Interviewer: The target is a CheY-like response regulator receiver domain protein from Desulfuromonas.

Target sequence: MNKVMITAARPERLKIVSFLLRLAGWEVQSSVSLPEAVNYLKNADVNDNYFDLLVVVNYLSLAESMEERLFESQCLEMCSNLQRPVSILICSNELERSEKKCLAELTREGVDFCQSEKLVGRIEEIHDALNRGLLQATP

Starting minibinder: MSRRERERRKAEIIREFLAENGIDVDLSGFTAEELARAIRLAFKYAFDADEKELSRLVVRMLRQVREERRR

Folding the sequences together gives this model.
């Protein structure tokens, strides 16, 4: 079963997005912060309990200091260094100019982005693509 | 998992979410595509909504999908 880690800055968003992920067919584990999520992913990776996707909701738009943005970027970079790298989807309603530079660097490393209103469709597409890659080619 | 099993699973997940928010709805007549469309529409219009507001919009979108099918 496809497994996802979800983190969001607001607890209410965590519950709603977890509902959306479960509806899309994901086995969901949640975390209250990006550093916590990355720690869970690292521990799971060491124990051969792999995740397929990390979803970060509105997290970058809430980071107001350079230290927070650098720390979060470092956390996301650690996901590419796992024994089995985890795909990353960042969902954000609004991007500032400085966030766009950070996102451009992450995009070059293969991090995916979507606007919030596109989230439901995107998590379904990723889930279906993983299943189709294992089962059959699409027409 | 078969298409029918996915449809039943999706309907149960939505029903449970709605029930947690005080709404009792029979979803057995909807396909997975109809359920997915209703959820996409509800979330698109109410991204910042709390659980209760989202639940009400899900019900509204499901009714809209049903009405479109009758036509």

All structures and binding effects here are inferred by computation, not measured.

What does the binder change D50->Y do?

Designer: The mutant ranks far lower than the starting design, which remains our template, the best design so far. The binder's D50 sits in a loop near the target's E12, an acid beside an acid. Tyrosine removes that like charge, yet no reliable bound arrangement emerges. A bulky ring may fit this loop poorly, but there are no new contacts to confirm it.

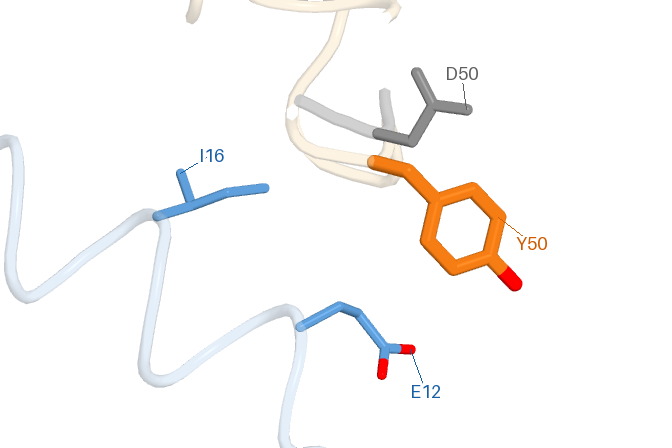
D50->Y near the target's E12 and I16, with the old side chain gray, the new one orange and target residues blue. In every panel, a dashed line is a polar contact in that particular model; only those that persist from model to model count as bonds in the text.

Interviewer: What about I39->M, in the binder's second helix?

Designer: It is predicted to bind worse. Isoleucine rests against the target's L23 and V120. Methionine keeps L23 but trades V120 for F19, and the salt bridge between binder R40 and target E124 disappears. The compact, branched isoleucine may seat this helix better than a long, flexible chain does.

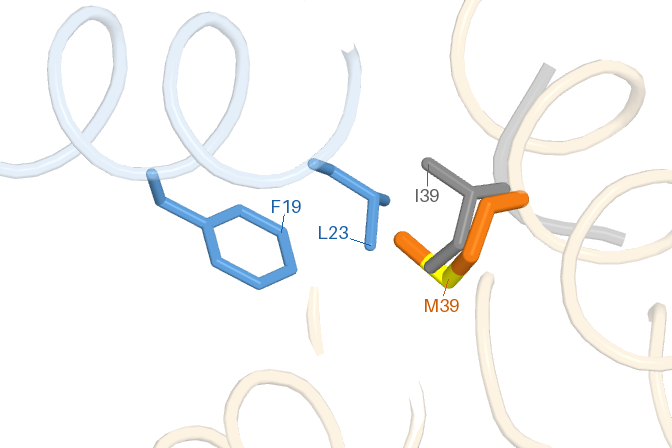
I39->M with the target's F19 and L23, the old binder overlaid on the new pose.

Interviewer: And F43->Y, further along that helix?

Designer: That mutant ranks higher and becomes the template. Phenylalanine lies among the target's hydrophobic I16, L20, L119 and V120. Tyrosine keeps L20 and V120, meets S116 and E117 in place of the others, and hydrogen bonds to the backbone of S116. The binder's F47 also gains contact with E117. The site seems to suit a ring that can cover nonpolar surface while offering a hydroxyl to the target backbone.

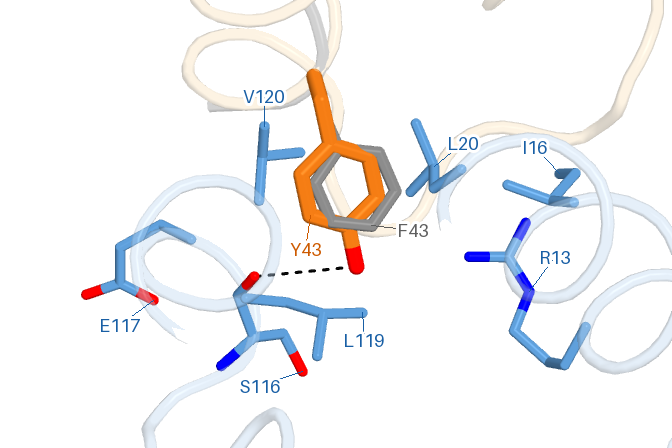
F43->Y among the target's I16, L20, S116, E117, L119 and V120.

Interviewer: How does F17->V fare in the first helix?

Designer: It is a far poorer predicted binder. Phenylalanine leans on the target's F19. Valine touches F19, R22 and L23, but the binder has shifted. Its K10 leaves target L23 for a salt bridge with D128, its I13 exchanges target F19 and R22 for G25, and its E20 pairs with target R22. These new contacts evidently do not compensate, which suggests that the aromatic pairing helps hold the helix in position.

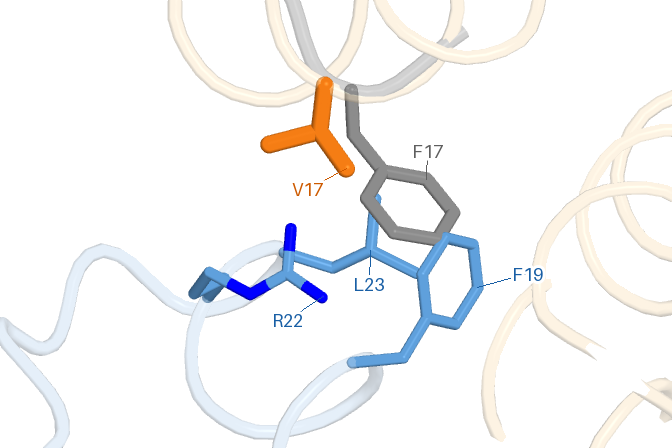
F17->V with the target's F19, R22 and L23, the old binder overlaid on the new pose.

Interviewer: What happens with E51->A, in the third helix?

Designer: The calculation favors it, and it joins Y43 in the template. Glutamate lies against the target's K15 and I16. Alanine keeps both contacts, and its backbone now hydrogen bonds to the target's E12. A small, neutral side chain plausibly lets this end of the helix settle nearer that acidic residue.

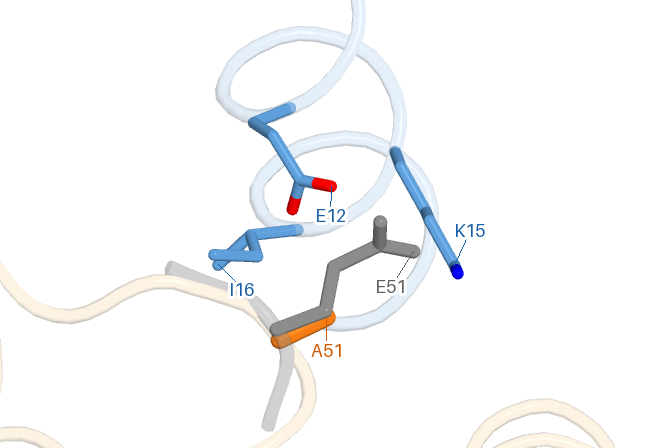
E51->A beside the target's E12, K15 and I16.

Interviewer: Does D48->E, in the binder's loop, make a difference?

Designer: It ranks about the same, so D48 stays. Aspartate only grazes the target's R13. The longer glutamate comes near the target's E94, a like charge, with no clear net cost.

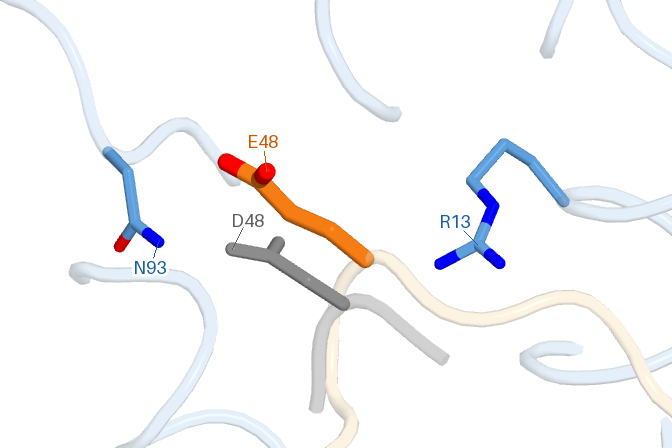
D48->E near the target's R13 and N93.

Interviewer: And the same lengthening nearby, D50->E?

Designer: Predicted binding is essentially unchanged, and the template stands. Aspartate here just brushes the target's E12, R13 and I16. Glutamate makes fuller contact with E12 but also brings negative charge close to it, so the two effects may cancel.

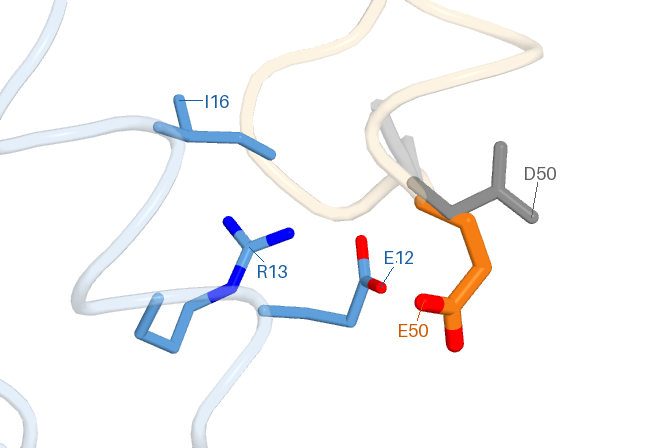
D50->E near the target's E12, R13 and I16.

Interviewer: What comes of combining K10->M, I13->R, F17->L and D48->K?

Designer: The mutant is predicted to bind far worse and is dropped. In the template's first helix, K10 touches target L23, I13 touches target F19 and R22, and F17 touches target K15 and F19, while the loop's D48 skims target R13. The mutant has no dependable placement on the target. Putting a charge beside F19 while removing an aromatic partner could spoil that hydrophobic patch, but no single change can be blamed.

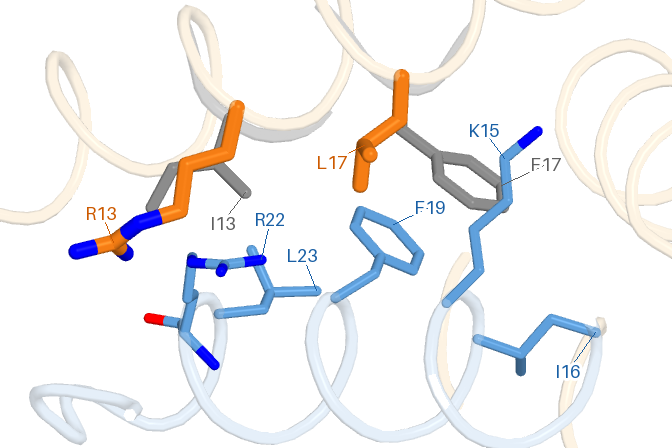
I13->R and F17->L with the target's K15, I16, F19, R22 and L23, the mutant overlaid on the earlier design's pose.

Interviewer: What about reversing a loop charge with D50->R?

Designer: It ranks level with the template and is not kept. Aspartate has glancing contact with the target's E12, R13 and I16, and arginine only skims E12 and I16. No salt bridge to E12 appears, so charge alone seems to matter little here.

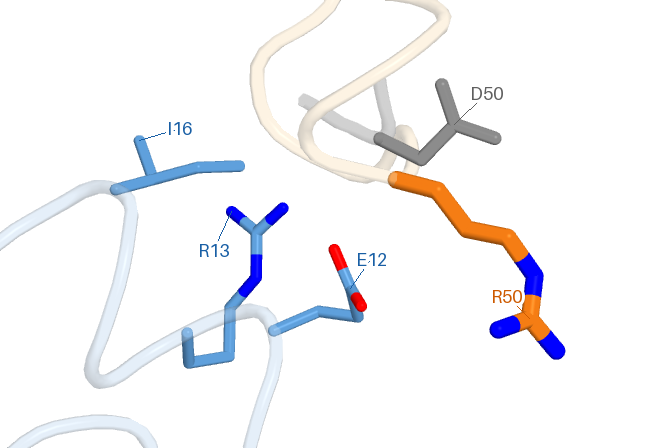
D50->R near the target's E12, R13 and I16.

Interviewer: How does L54->A do in the third helix?

Designer: It is disfavored by the calculation. Both leucine and alanine reach the target's I16, but the surroundings change. Binder A51 loses I16, and binder Y43 and F47 lose target E117, although Y43 picks up L119. Leucine's bulk probably helps support the fit of its neighbors.

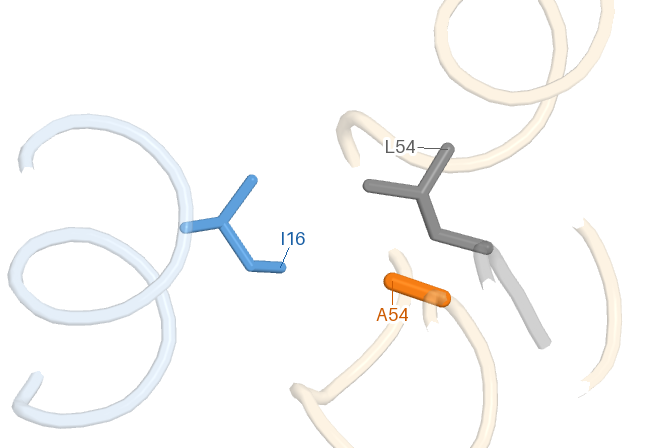
L54->A against the target's I16.

Interviewer: Suppose I13->V, F47->I, A49->G and D50->T are made together.

Designer: The result is a better predicted binder, and all four changes enter the template. In the first helix, V13 keeps the target's F19 and R22 and adds L23. In the loop, I47 gives up target N93 but retains S116 and E117, and both I47 and G49 preserve the backbone hydrogen bonds to target R13. T50 settles against target E12, which aspartate only brushed.

Elsewhere, binder Y43 gains target I16 and loses E117, binder L54 gains target F19, and binder A51 loses I16. Smaller side chains may allow a snugger fit along the target helix, but the credit belongs to the set.

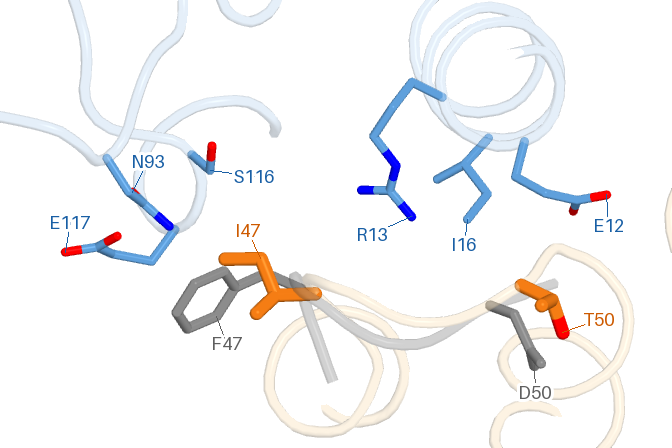
F47->I and D50->T with the target's E12, R13, I16, N93, S116 and E117.

Interviewer: What does I47->P do to that loop?

Designer: It ranks lower, so isoleucine stays. Proline keeps the backbone hydrogen bond to the target's R13 and the contact with S116, but no longer reaches E117. That loss, or the restriction proline places on backbone shape, may account for the decline.

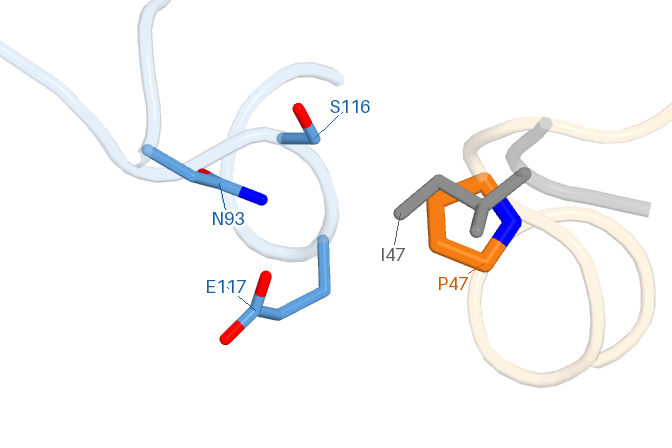
I47->P beside the target's N93, S116 and E117.

Interviewer: And F17->Y, I39->V, Y43->I and A51->M as a group?

Designer: The calculation strongly disfavors them, and none is kept. In the template, F17 meets target F19, and I39 meets target F19 and L23. Y43 lies among target I16, L20, S116 and V120, while A51 touches target K15 and bonds through its backbone to E12. The mutant yields no trustworthy complex to compare. Isoleucine cannot supply tyrosine's ring or its hydrogen bond to S116, but any of the other changes could contribute.

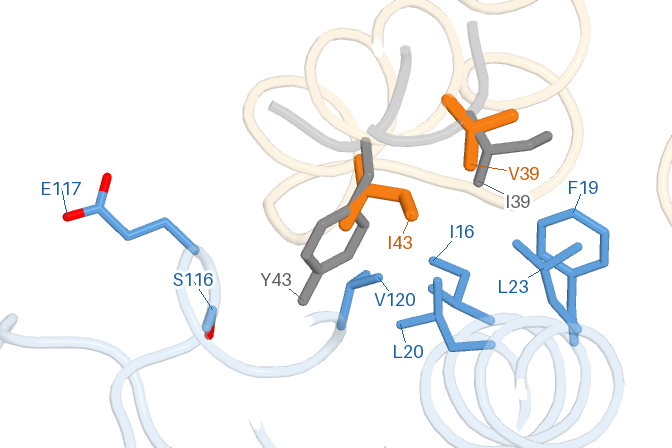
Y43->I and I39->V with the target's I16, F19, L20, L23, S116, E117 and V120.

Interviewer: What about R40->I, in the second helix?

Designer: It is predicted to bind about as well, and the template is unchanged. Arginine lies against the target's V120 and forms a salt bridge with E124. Isoleucine loses the bridge and hardly reaches V120, so those contacts appear dispensable.

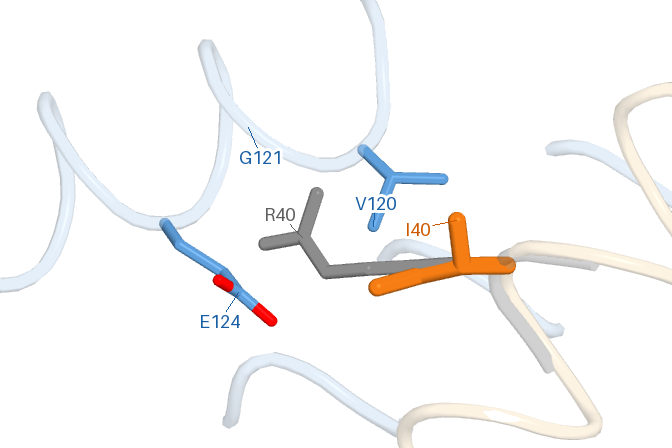
R40->I near the target's V120, G121 and E124.

Interviewer: And a polar residue there, R40->N?

Designer: The ranking again holds steady, and R40 stays. Asparagine also lacks the bridge to target E124 and only grazes V120. Salt bridges exposed to water often contribute little, which could explain why both a polar and a nonpolar replacement are tolerated.

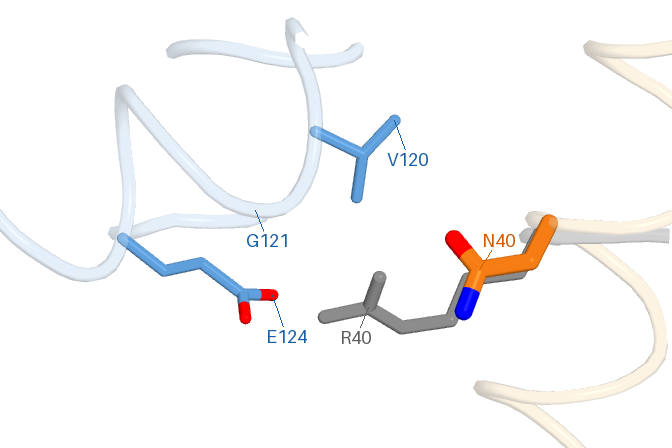
R40->N near the target's V120, G121 and E124.

Interviewer: How does V13->A turn out in the first helix?

Designer: It is a poorer predicted binder. Valine touches the target's F19, R22 and L23, whereas alanine manages only a faint contact with F19. A lone methyl group seems too short to cover this patch, and valine is retained.

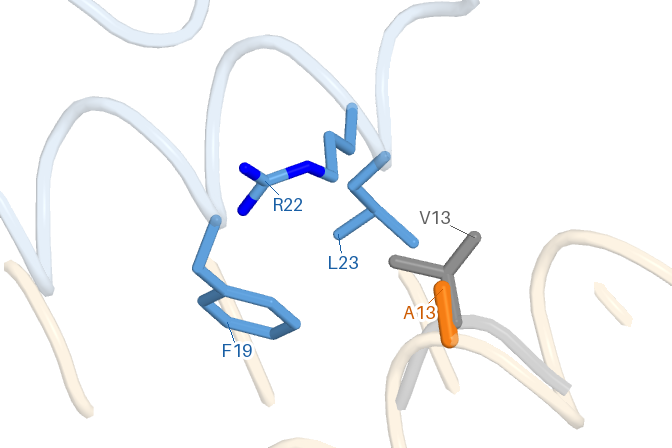
V13->A facing the target's F19, R22 and L23.

Interviewer: What follows from I14->V, Y43->F, I47->F and T50->D together?

Designer: That mutant ranks far lower. In the first helix, V14 keeps the target's F19 but loses L23. F43 keeps target I16 and L20 and adds L119, but gives up V120 and S116, including the hydrogen bond. F47 retains its backbone bond to target R13 and its S116 contact while losing E117. D50 touches target E12 as threonine did, and binder L54 loses target F19.

The result agrees with the earlier preference for tyrosine at 43, though that change's share cannot be separated from the rest. The template stands.

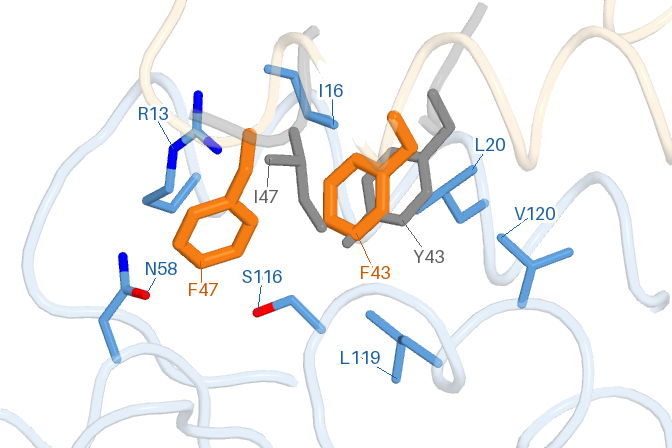
Y43->F and I47->F with the target's R13, I16, L20, S116, L119 and V120.

Interviewer: What does F30->Y do?

Designer: The calculation has no real preference, so F30 stays. This binder loop position makes no consistent contact with the target as either residue, which probably leaves the added hydroxyl nothing to contribute.

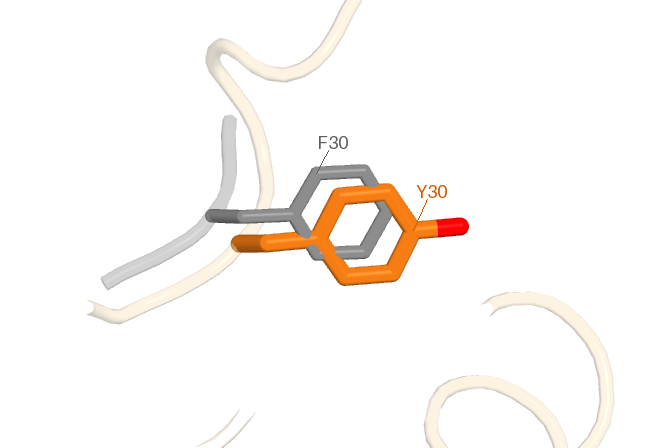
F30->Y, with no target residue close enough to be drawn.

Interviewer: And A51->M on its own?

Designer: It is predicted to bind worse. Methionine keeps alanine's backbone hydrogen bond to the target's E12 and its contact with K15, and also presses against E12 and I16. However, binder T50 loses its own contact with E12. With glutamate also ranking below alanine here, a long side chain may crowd the junction of loop and helix.

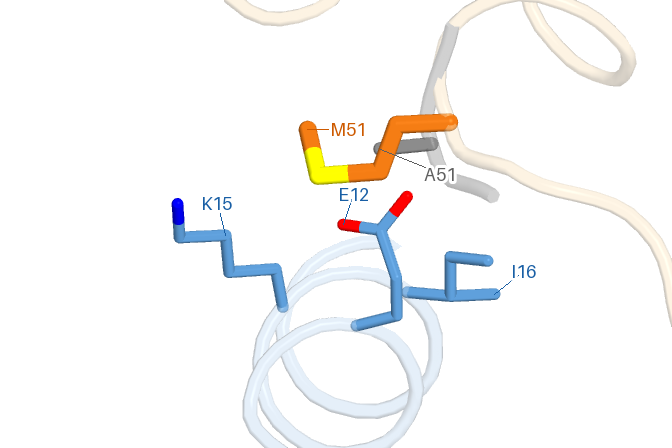
A51->M beside the target's E12, K15 and I16.

Interviewer: Which design comes out best overall?

Designer: The template carrying I13->V, F43->Y, F47->I, A49->G, D50->T and E51->A. It ranks far higher than the start, and its interface is predicted with confidence.

Final sequence: MSRRERERRKAEVIREFLAENGIDVDLSGFTAEELARAIRLAYKYAIDGTAKELSRLVVRMLRQVREERRR

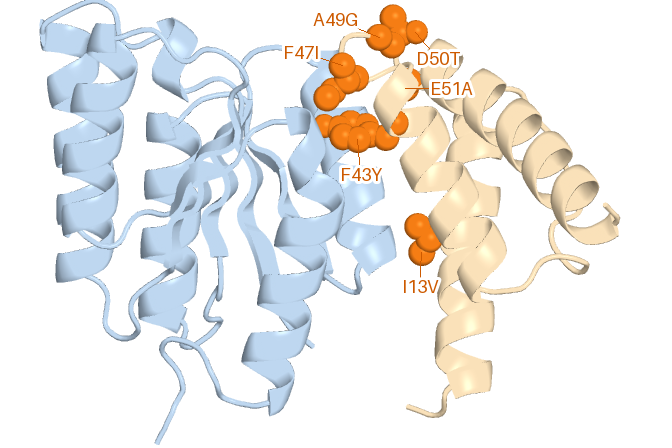
The whole final complex, with the target pale blue, the binder pale orange and side chains that differ from the start as orange spheres.

Interviewer: What does this target want from a binder?

Designer: The predictions favor hydrophobic cover over the target's I16, F19, L20, L23 and V120. Around F19 and L23, that comes from branched side chains at binder positions 13, 14 and 39 and an aromatic ring at 17, while leucine at 54 spans target I16 and F19. At binder position 43 they favor tyrosine, which combines nonpolar contact with a hydrogen bond to the backbone of target S116.

Near the target's E12 and R13, the modelled hydrogen bonds come from the binder's backbone at 47, 49 and 51. Alanine is favored at 51, while I47, G49 and T50 are supported as a group with V13. Binder positions 30, 40 and 48 tolerate the single changes tried, and position 50 accepts either charge.

The predictions argue against shrinking binder positions 13 or 54 to alanine or 17 to valine, and against methionine at 39, proline at 47, tyrosine at 50 and long side chains at 51.